Mutations in a minibinder against a putative signal transducing protein from Cytophagales

The target was a putative signal transducing protein from Cytophagales, or possibly one domain of it.

Target sequence: MEKVMGNDWKVVYENPNEVRISIVKAVLEDCEIPAVVMNKKDSAYRFGSYQVYVNQQHLIKAIRIIQHELEFE

Starting minibinder sequence: SEAERREQYREALDWLDRRIERRRARAAASSGSPETLARKLFPLAKASAKIESYRRRVDRGTLSLAELEAALHEKLRAIRRVRQ

Predicted starting complex, target first:
């Protein structure tokens, strides 16, 4: 059973690629932002999807890091 | 599938290589002395060589996700230490 995150924890990234999720988590943790990964179990129409959560106090910094430092392309 | 997993692992290692290369280029553009440049380049070359050993493990199917995550943390830390 999937636990629901509290309202202090916000999703900052979602991707079905588990390895990209691991990269995002590692980058955030390298910047001293604790990150929690939740695995959303599939629906009949989709593969599973992963979400990365951070505490709201880190939200703006985490979003900025994700937008500017991942460069998956 | 196993093939998809290997592709995803290769993507992560390619991503690390790109970050190492960017840090190398930044060091080359900003270092004022050969000694400073050499000090920055040596650990980056070492990190690149380690990534190649990880690629061989991905090809053999012997790299776990936990090991990939540990490699991500280790190499990101090494890249951060090569700061101006």
């Amino acid at each position: 059973m999937e636990k629901v995150m509290g309202n202090d924890w916000k999703v900052v990234y979602e991707n079905p690629n588990e390895v990209r999720i691991s990269i995002v988590k590692a980058v955030l943790e390298d910047c001293e932002i604790p990150a929690v990964v939740m695995n959303k179990k599939d629906s009949a129409y989709r593969f599973g999807s992963y979400q990365v959560y951070v505490n709201q106090q880190h939200l703006i910094k985490a979003i900025r890091i994700i937008q500017h430092e991942l460069e998956f392309e | 599938s196993e093939a998809e997993r290997r592709e995803q692992y290769r993507e992560a290692l390619d991503w690390l290589d790109r970050r190492i290369e960017r840090r190398r280029a930044r060091a080359a553009a900003s270092s004022g002395s050969p000694e400073t440049l050499a000090r920055k380049l040596f650990p980056l070359a070492k990190a690149s060589a380690k990534i190649e050993s990880y690629r061989r493990r991905v090809d053999r199917g012997t790299l776990s996700l936990a090991e990939l995550e540990a490699a991500l943390h280790e190499k990101l830390r090494a890249i951060r230490r090569v700061r101006q």

All structures and binding effects described here were predicted by computation, and none was measured in the laboratory.

The first step combined L68M and R80K in the binder's third helix. Leu68 had packed against the target's Val19, and Arg80 had lain against the target's Asp30, forming a salt bridge. Predicted binding was weaker than for the starting design, which remained the baseline. The variant could not be placed confidently on the target. Methionine is more flexible than leucine and lysine offers fewer hydrogen bonds than arginine, so either may have loosened the fit.

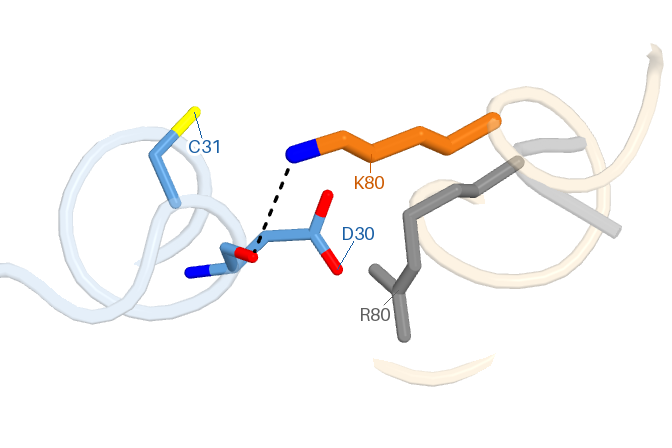
R80K near the target's Asp30 and Cys31, with the old side chain in gray, the new one in orange and target residues in blue. Dashes in these pictures mark polar contacts in a single prediction; the text follows the consensus of the predictions, so the two can differ.

The second step introduced A12L and R22E in the first helix, where Ala12 had rested on the target's Ile23 and Arg22 had formed a salt bridge with the target's Glu71. The pair was predicted to destabilize the complex and was dropped. No reliable pose emerged. Leucine may have crowded a space suited to alanine, or the reversed charge may have repelled Glu71.

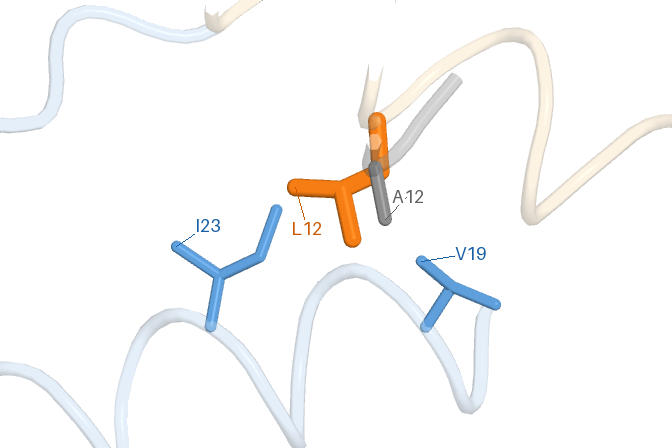
A12L beside the target's Val19 and Ile23.

Step three made the single mutation R19Q, replacing a binder arginine that had donated a hydrogen bond to the backbone of the target's Glu69. Computed binding went down, and Arg19 stayed. The variant's position was uncertain, but the shorter, neutral glutamine plausibly lacked the reach and charge that suit this acidic stretch of the target.

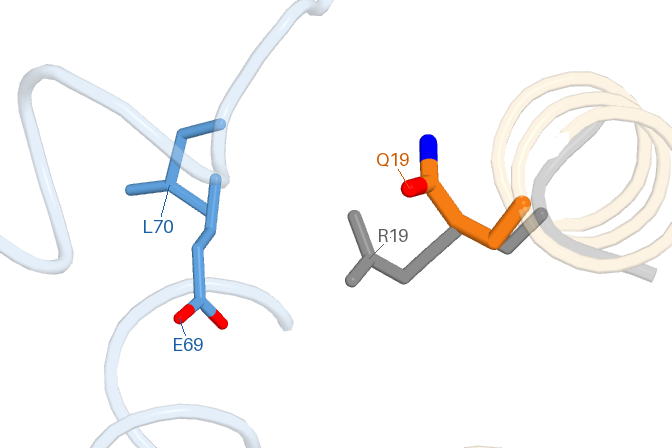
R19Q with the target's Glu69 and Leu70.

Q8L and Y9F followed in step four. The binder's Gln8 had packed against the target's Asn17 and Val19, and its neighbor Tyr9 against Val19. This variant ranked lower and was set aside. It had no dependable pose to inspect. Both mutations removed polar groups, which suggested that simply making this edge more hydrophobic did not help.

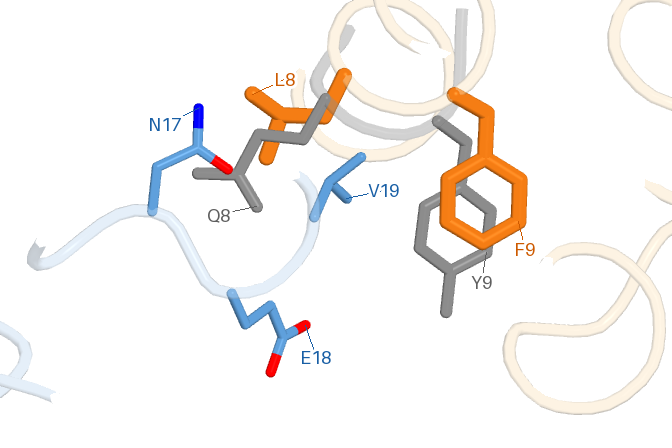
Q8L and Y9F by the target's Asn17, Glu18 and Val19.

In step five, L63F replaced a leucine in a binder loop that had no steady contact with the target. Predicted binding weakened, leaving the baseline unchanged. The complex could not be modelled with confidence, and contacts did not explain the loss; the larger ring may have disturbed the binder's own packing.

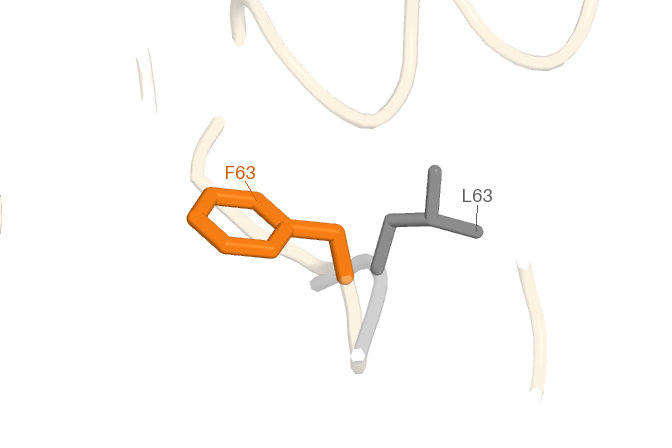
L63F, with the variant laid onto the earlier design's pose and no target residue close enough to draw.

Step six paired E74D with V82A at third-helix positions where neither original residue had consistently touched the target. Computed binding went up, and the variant became the baseline. The shorter side chains made no steady target contact either, so the interface offered no explanation for the gain.

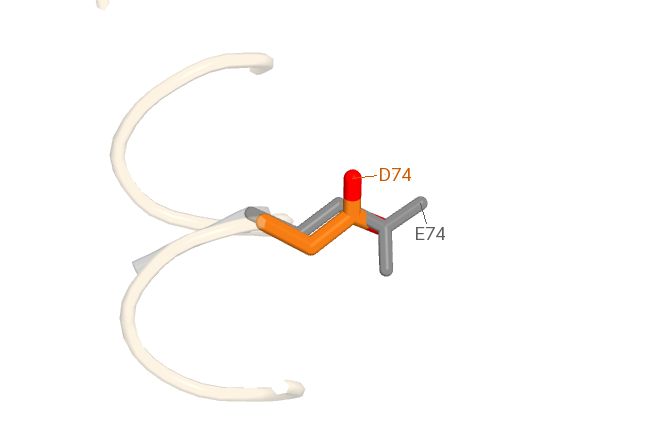
E74D, with no target residue near enough to be shown.

The seventh step tested Y9H and I51V. Tyr9 had leaned on the target's Val19, while Ile51, in the binder's second helix, had no regular target contact. The variant ranked lower and was not retained. His9 only grazed Val19, and Val51 remained out of contact. Poorer coverage of Val19 by the smaller, more polar ring was a possible cause, as was a change within the binder from the shortened side chain at position 51.

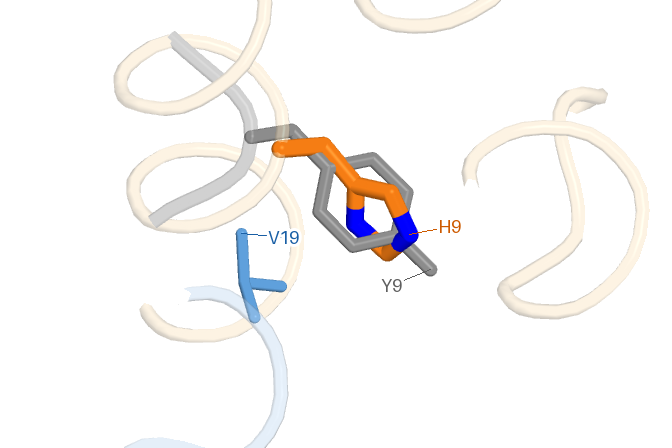
Y9H next to the target's Val19.

Step eight brought A38E and E69Q. Ala38, in the second helix, had no steady target contact, whereas the binder's Glu69 had packed against the target's Ser22 and formed a hydrogen bond with it. Together they were predicted to stabilize the complex, and both were carried forward. Gln69 kept the hydrogen bond without the packing, and Glu38 did not engage the target. A neutral amide may have suited a surface bearing the target's Glu18 better than a carboxylate did, although the gain could not be assigned to either mutation alone.

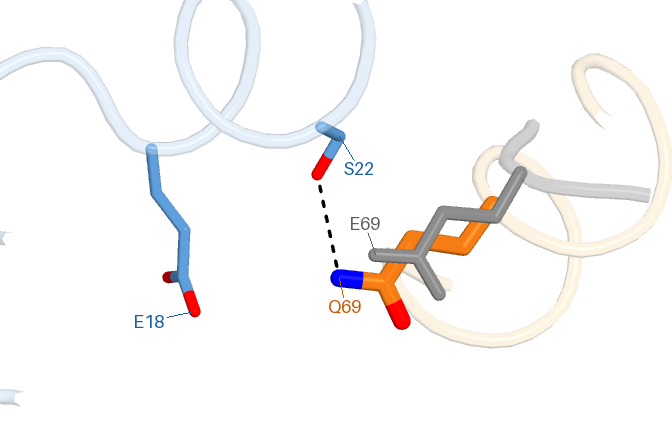
E69Q with the target's Glu18 and Ser22.

In step nine the mutations were W15V and R77W. The binder's Trp15 had covered the target's Ile23, Val27 and Phe72 and formed a hydrogen bond to the backbone of its Leu70; Arg77 had only brushed the target's Asp30. Predicted binding was much weaker, and both were rejected. No trustworthy pose was obtained. Valine could neither span that hydrophobic patch nor donate a side-chain hydrogen bond, a likely cause of the loss, though the bulky Trp77 may have contributed.

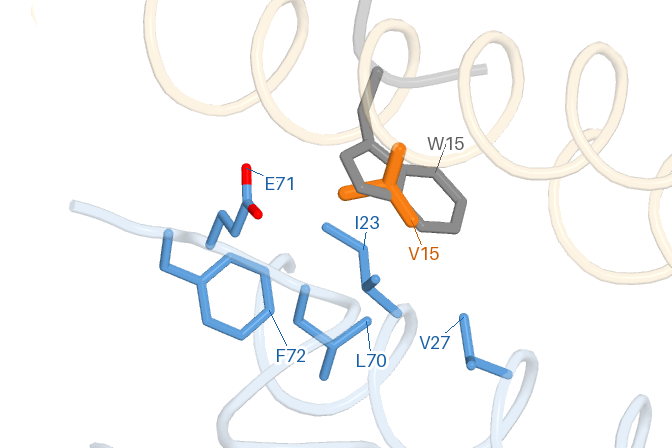
W15V facing the target's Ile23, Val27, Leu70, Glu71 and Phe72.

Step ten combined W15D, at the same tryptophan, with L65F, at a third-helix leucine that had packed against the target's Glu18. Computed binding fell sharply, so the baseline held. The arrangement of the chains was again uncertain. Aspartate would have put a small, charged group against nonpolar side chains, which was probably costly, but the effect of Phe65 could not be separated from it.

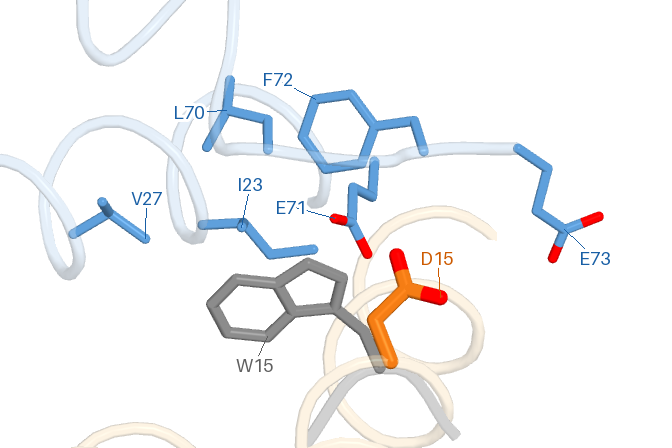
W15D, with the variant laid onto the earlier design's pose, near the target's Ile23, Val27, Leu70, Glu71, Phe72 and Glu73.

Step eleven changed only the binder's Ala71, which had no steady contact with the target, through A71L. The variant ranked higher and took over as the baseline. Leu71 did not engage the target either, so any benefit was presumably indirect, perhaps through better packing of the third helix within the binder.

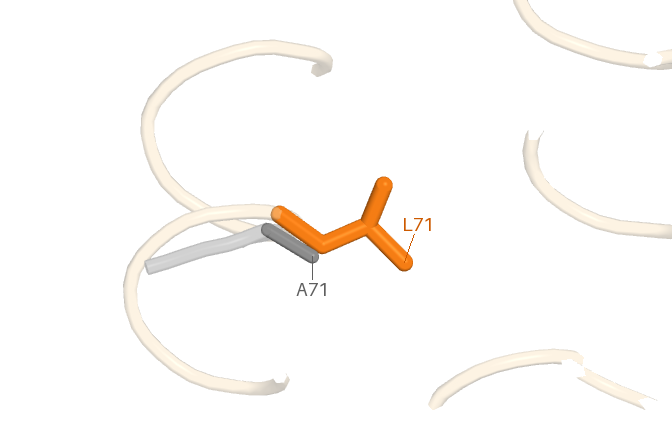
A71L, with no target residue close enough to draw.

The adjacent position was altered in step twelve by L72H. The binder's Leu72 had packed against Ser22 and Ile23 on the target's helix. This mutation was predicted to destabilize the complex severely and was discarded. Although the variant had no reliable pose, the loss could be traced to this one position, where a polar ring was probably a poor substitute for an aliphatic side chain against Ile23.

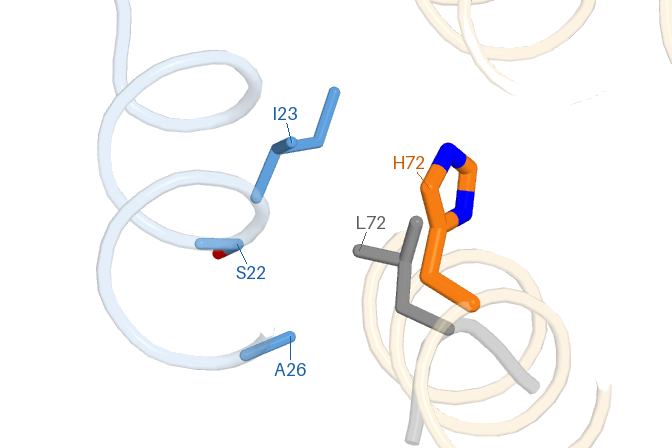
L72H by the target's Ser22, Ile23 and Ala26.

Step thirteen joined R19Y to L65F. Arg19 had bonded to the backbone of the target's Glu69, and Leu65 had rested on the target's Glu18. The design ranked far lower and was not kept. Tyr19 lost the backbone bond and made only glancing contact with the target's Asp30, while Phe65 packed against both Glu18 and Val19. The binder's Arg22 took up a hydrogen bond to the Glu69 backbone and packed on the target's Glu71, and its Arg80 bonded to the Asp30 backbone. These added contacts did not compensate. Losing Arg19 was a plausible cause, given the earlier glutamine result, but Phe65 had also appeared in another poorly ranked variant.

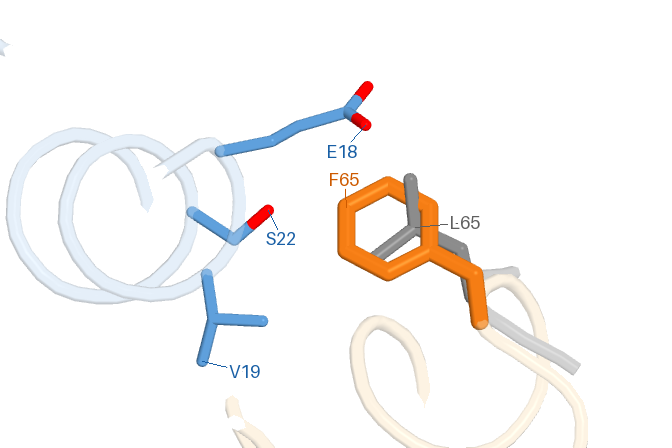
L65F with the target's Glu18, Val19 and Ser22.

In step fourteen, L72R placed arginine where the binder's leucine had met the target's Ser22 and Ile23. Predicted binding was far weaker, and Leu72 was retained. The variant could not be positioned with confidence. Even with the target's Glu29 nearby, a positive charge was no substitute, and together with the histidine result this suggested that the site needed a nonpolar side chain.

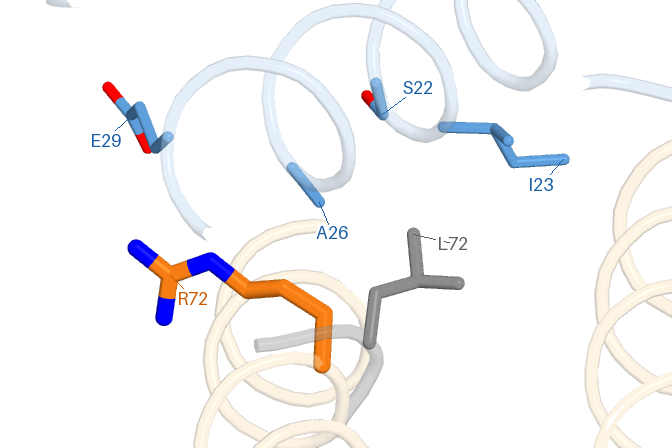
L72R, with the variant laid onto the earlier design's pose, near the target's Ser22, Ile23, Ala26 and Glu29.

Step fifteen introduced K75T and A78T in the third helix, where neither Lys75 nor Ala78 had steadily touched the target. Predicted binding was stronger, and both threonines entered the baseline. Neither formed a lasting target contact, which left the improvement unexplained by the interface.

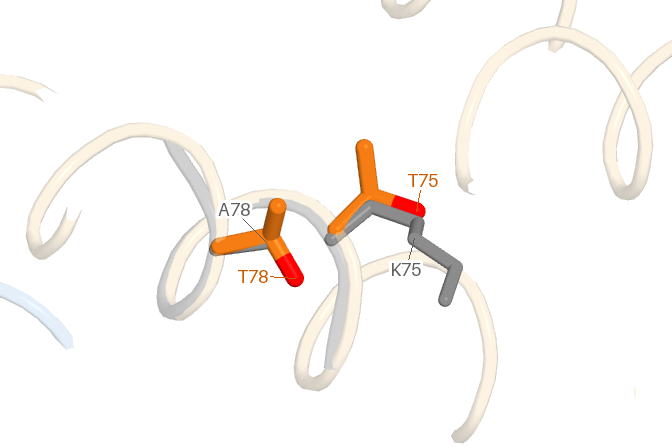
K75T and A78T, with no target residue near enough to be shown.

W15F and L76W made up step sixteen. In this baseline Trp15 had packed on the target's Ile23, Val27 and Phe72, and Leu76 on the target's Ala26, Val27 and Asp30. Computed binding went down steeply, and the pair was abandoned. No convincing pose was found. Both positions bordered Val27, and shrinking one side chain while enlarging the other may have spoiled their fit around it, even though both stayed hydrophobic.

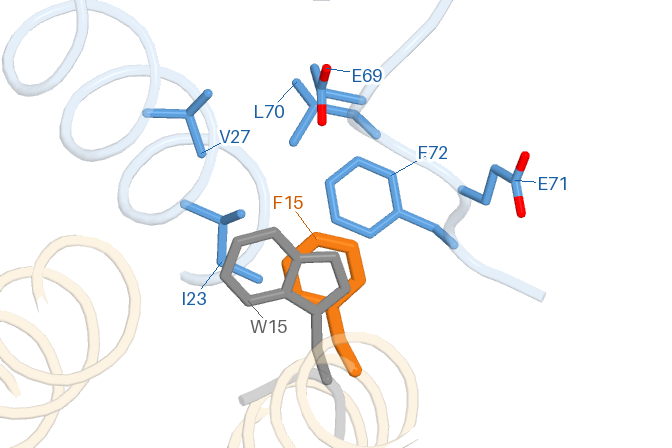
W15F with the target's Ile23, Val27, Glu69, Leu70, Glu71 and Phe72.

Step seventeen tested E11T and R80E. The binder's Glu11 had formed a hydrogen bond with the target's Asn17 and packed against its Arg20 in a salt bridge, while Arg80 had paired with the target's Asp30. The mutations were predicted to destabilize the complex greatly and were not adopted. Neither Thr11 nor Glu80 held a steady target contact. Charge pairing was thus lost at both ends of the interface, and Glu80 was probably repelled by Asp30 as well.

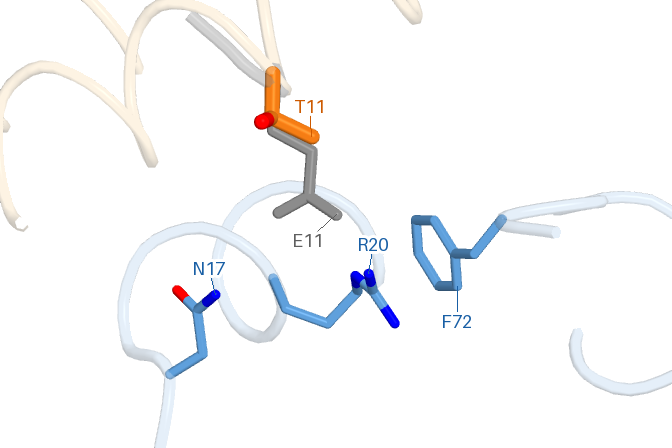
E11T near the target's Asn17, Arg20 and Phe72.

In step eighteen, E11W and W15M effectively moved the tryptophan one turn along the first helix. Glu11 had engaged the target's Asn17 and Arg20, and Trp15 its Ile23, Val27 and Phe72. The variant ranked much lower, and the baseline stood. Trp11 packed on Ile23 and Phe72, Met15 reached only Ile23, and the binder's His73 lost its packing on the target's Glu29. The relocated ring seemed to restore only part of the hydrophobic contact, while giving up the polar interactions of Glu11.

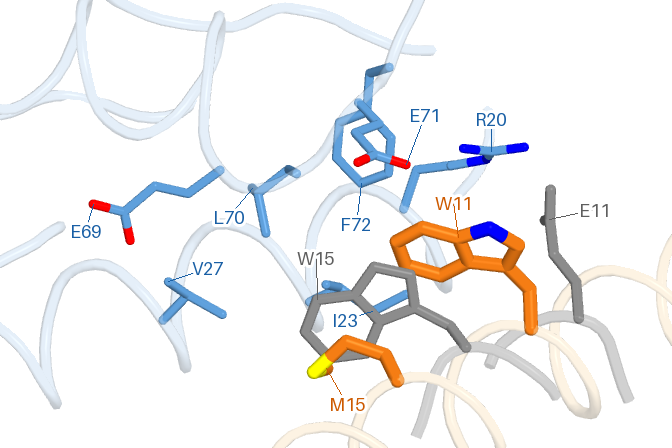
W15M and E11W with the target's Arg20, Ile23, Val27, Glu69, Leu70, Glu71 and Phe72.

Step nineteen combined E11Q, at the glutamate that had bonded to the target's Asn17 and Arg20, with Q69Y, at the glutamine that had bonded to the target's Ser22. Computed binding was essentially unchanged, and the baseline was kept. Gln11 made no steady target contact, whereas Tyr69 packed on the target's Ser22, Lys25 and Ala26 and formed hydrogen bonds with Lys25 and Glu29. The tyrosine may have offset the lost salt bridge, or neither mutation may have mattered much.

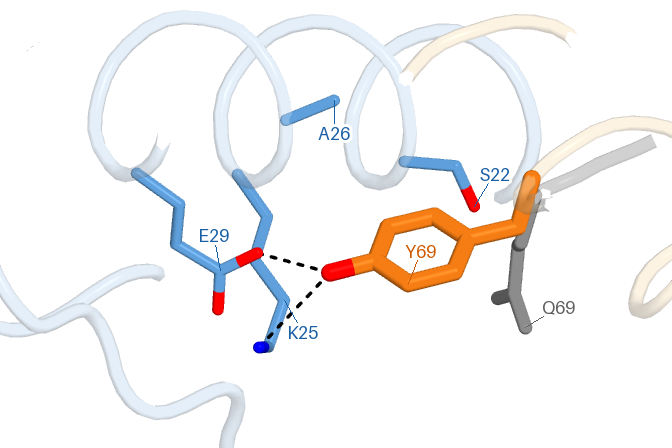
Q69Y with the target's Ser22, Lys25, Ala26 and Glu29.

The best design overall was the baseline from step fifteen, carrying A38E, E69Q, A71L, E74D, K75T, A78T and V82A. It ranked far higher than the starting design, and its interface was predicted with confidence. Of the mutated residues, only Gln69 steadily touched the target. The binder's Arg18 and His73, though unchanged, now formed hydrogen bonds to the target's Glu71 backbone and Glu29, respectively.

Final sequence: SEAERREQYREALDWLDRRIERRRARAAASSGSPETLERKLFPLAKASAKIESYRRRVDRGTLSLAELQALLHDTLRTIRRARQ

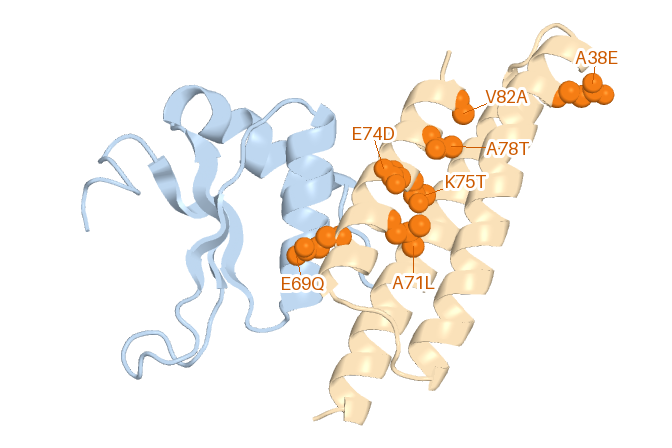
The final complex, with the target in pale blue, the binder in pale orange and side chains that differ from the start as orange spheres.

For this target, the predictions favored a hydrophobic center formed by the binder's Trp15 over the target's Ile23, Val27 and Phe72, Leu72 against Ser22 and Ile23, and Leu76 against Ala26 and Val27. The case for a nonpolar residue at binder position 72 was the most direct. Every variant lacking Trp15 also ranked far lower, though each carried another mutation. With less certainty, the predictions favored keeping the binder's Ala12 small and retaining Gln8, Tyr9, Leu65 and Leu68 around the target's Asn17, Glu18 and Val19.

At the rim, they favored arginines facing the target's acidic stretches: the binder's Arg19 at the Glu69 backbone and, on evidence from paired mutations, Arg22 at Glu71 and Arg80 at Asp30. A neutral side chain capable of hydrogen bonding suited binder position 69, and Glu11 complemented the target's Arg20, although its loss was tolerated alongside Tyr69. The predictions disfavored polar or charged groups in the center, extra bulk at tightly packed positions, and carboxylates opposite the target's own. Computed gains came mostly from mutations outside the contact surface that left this arrangement intact.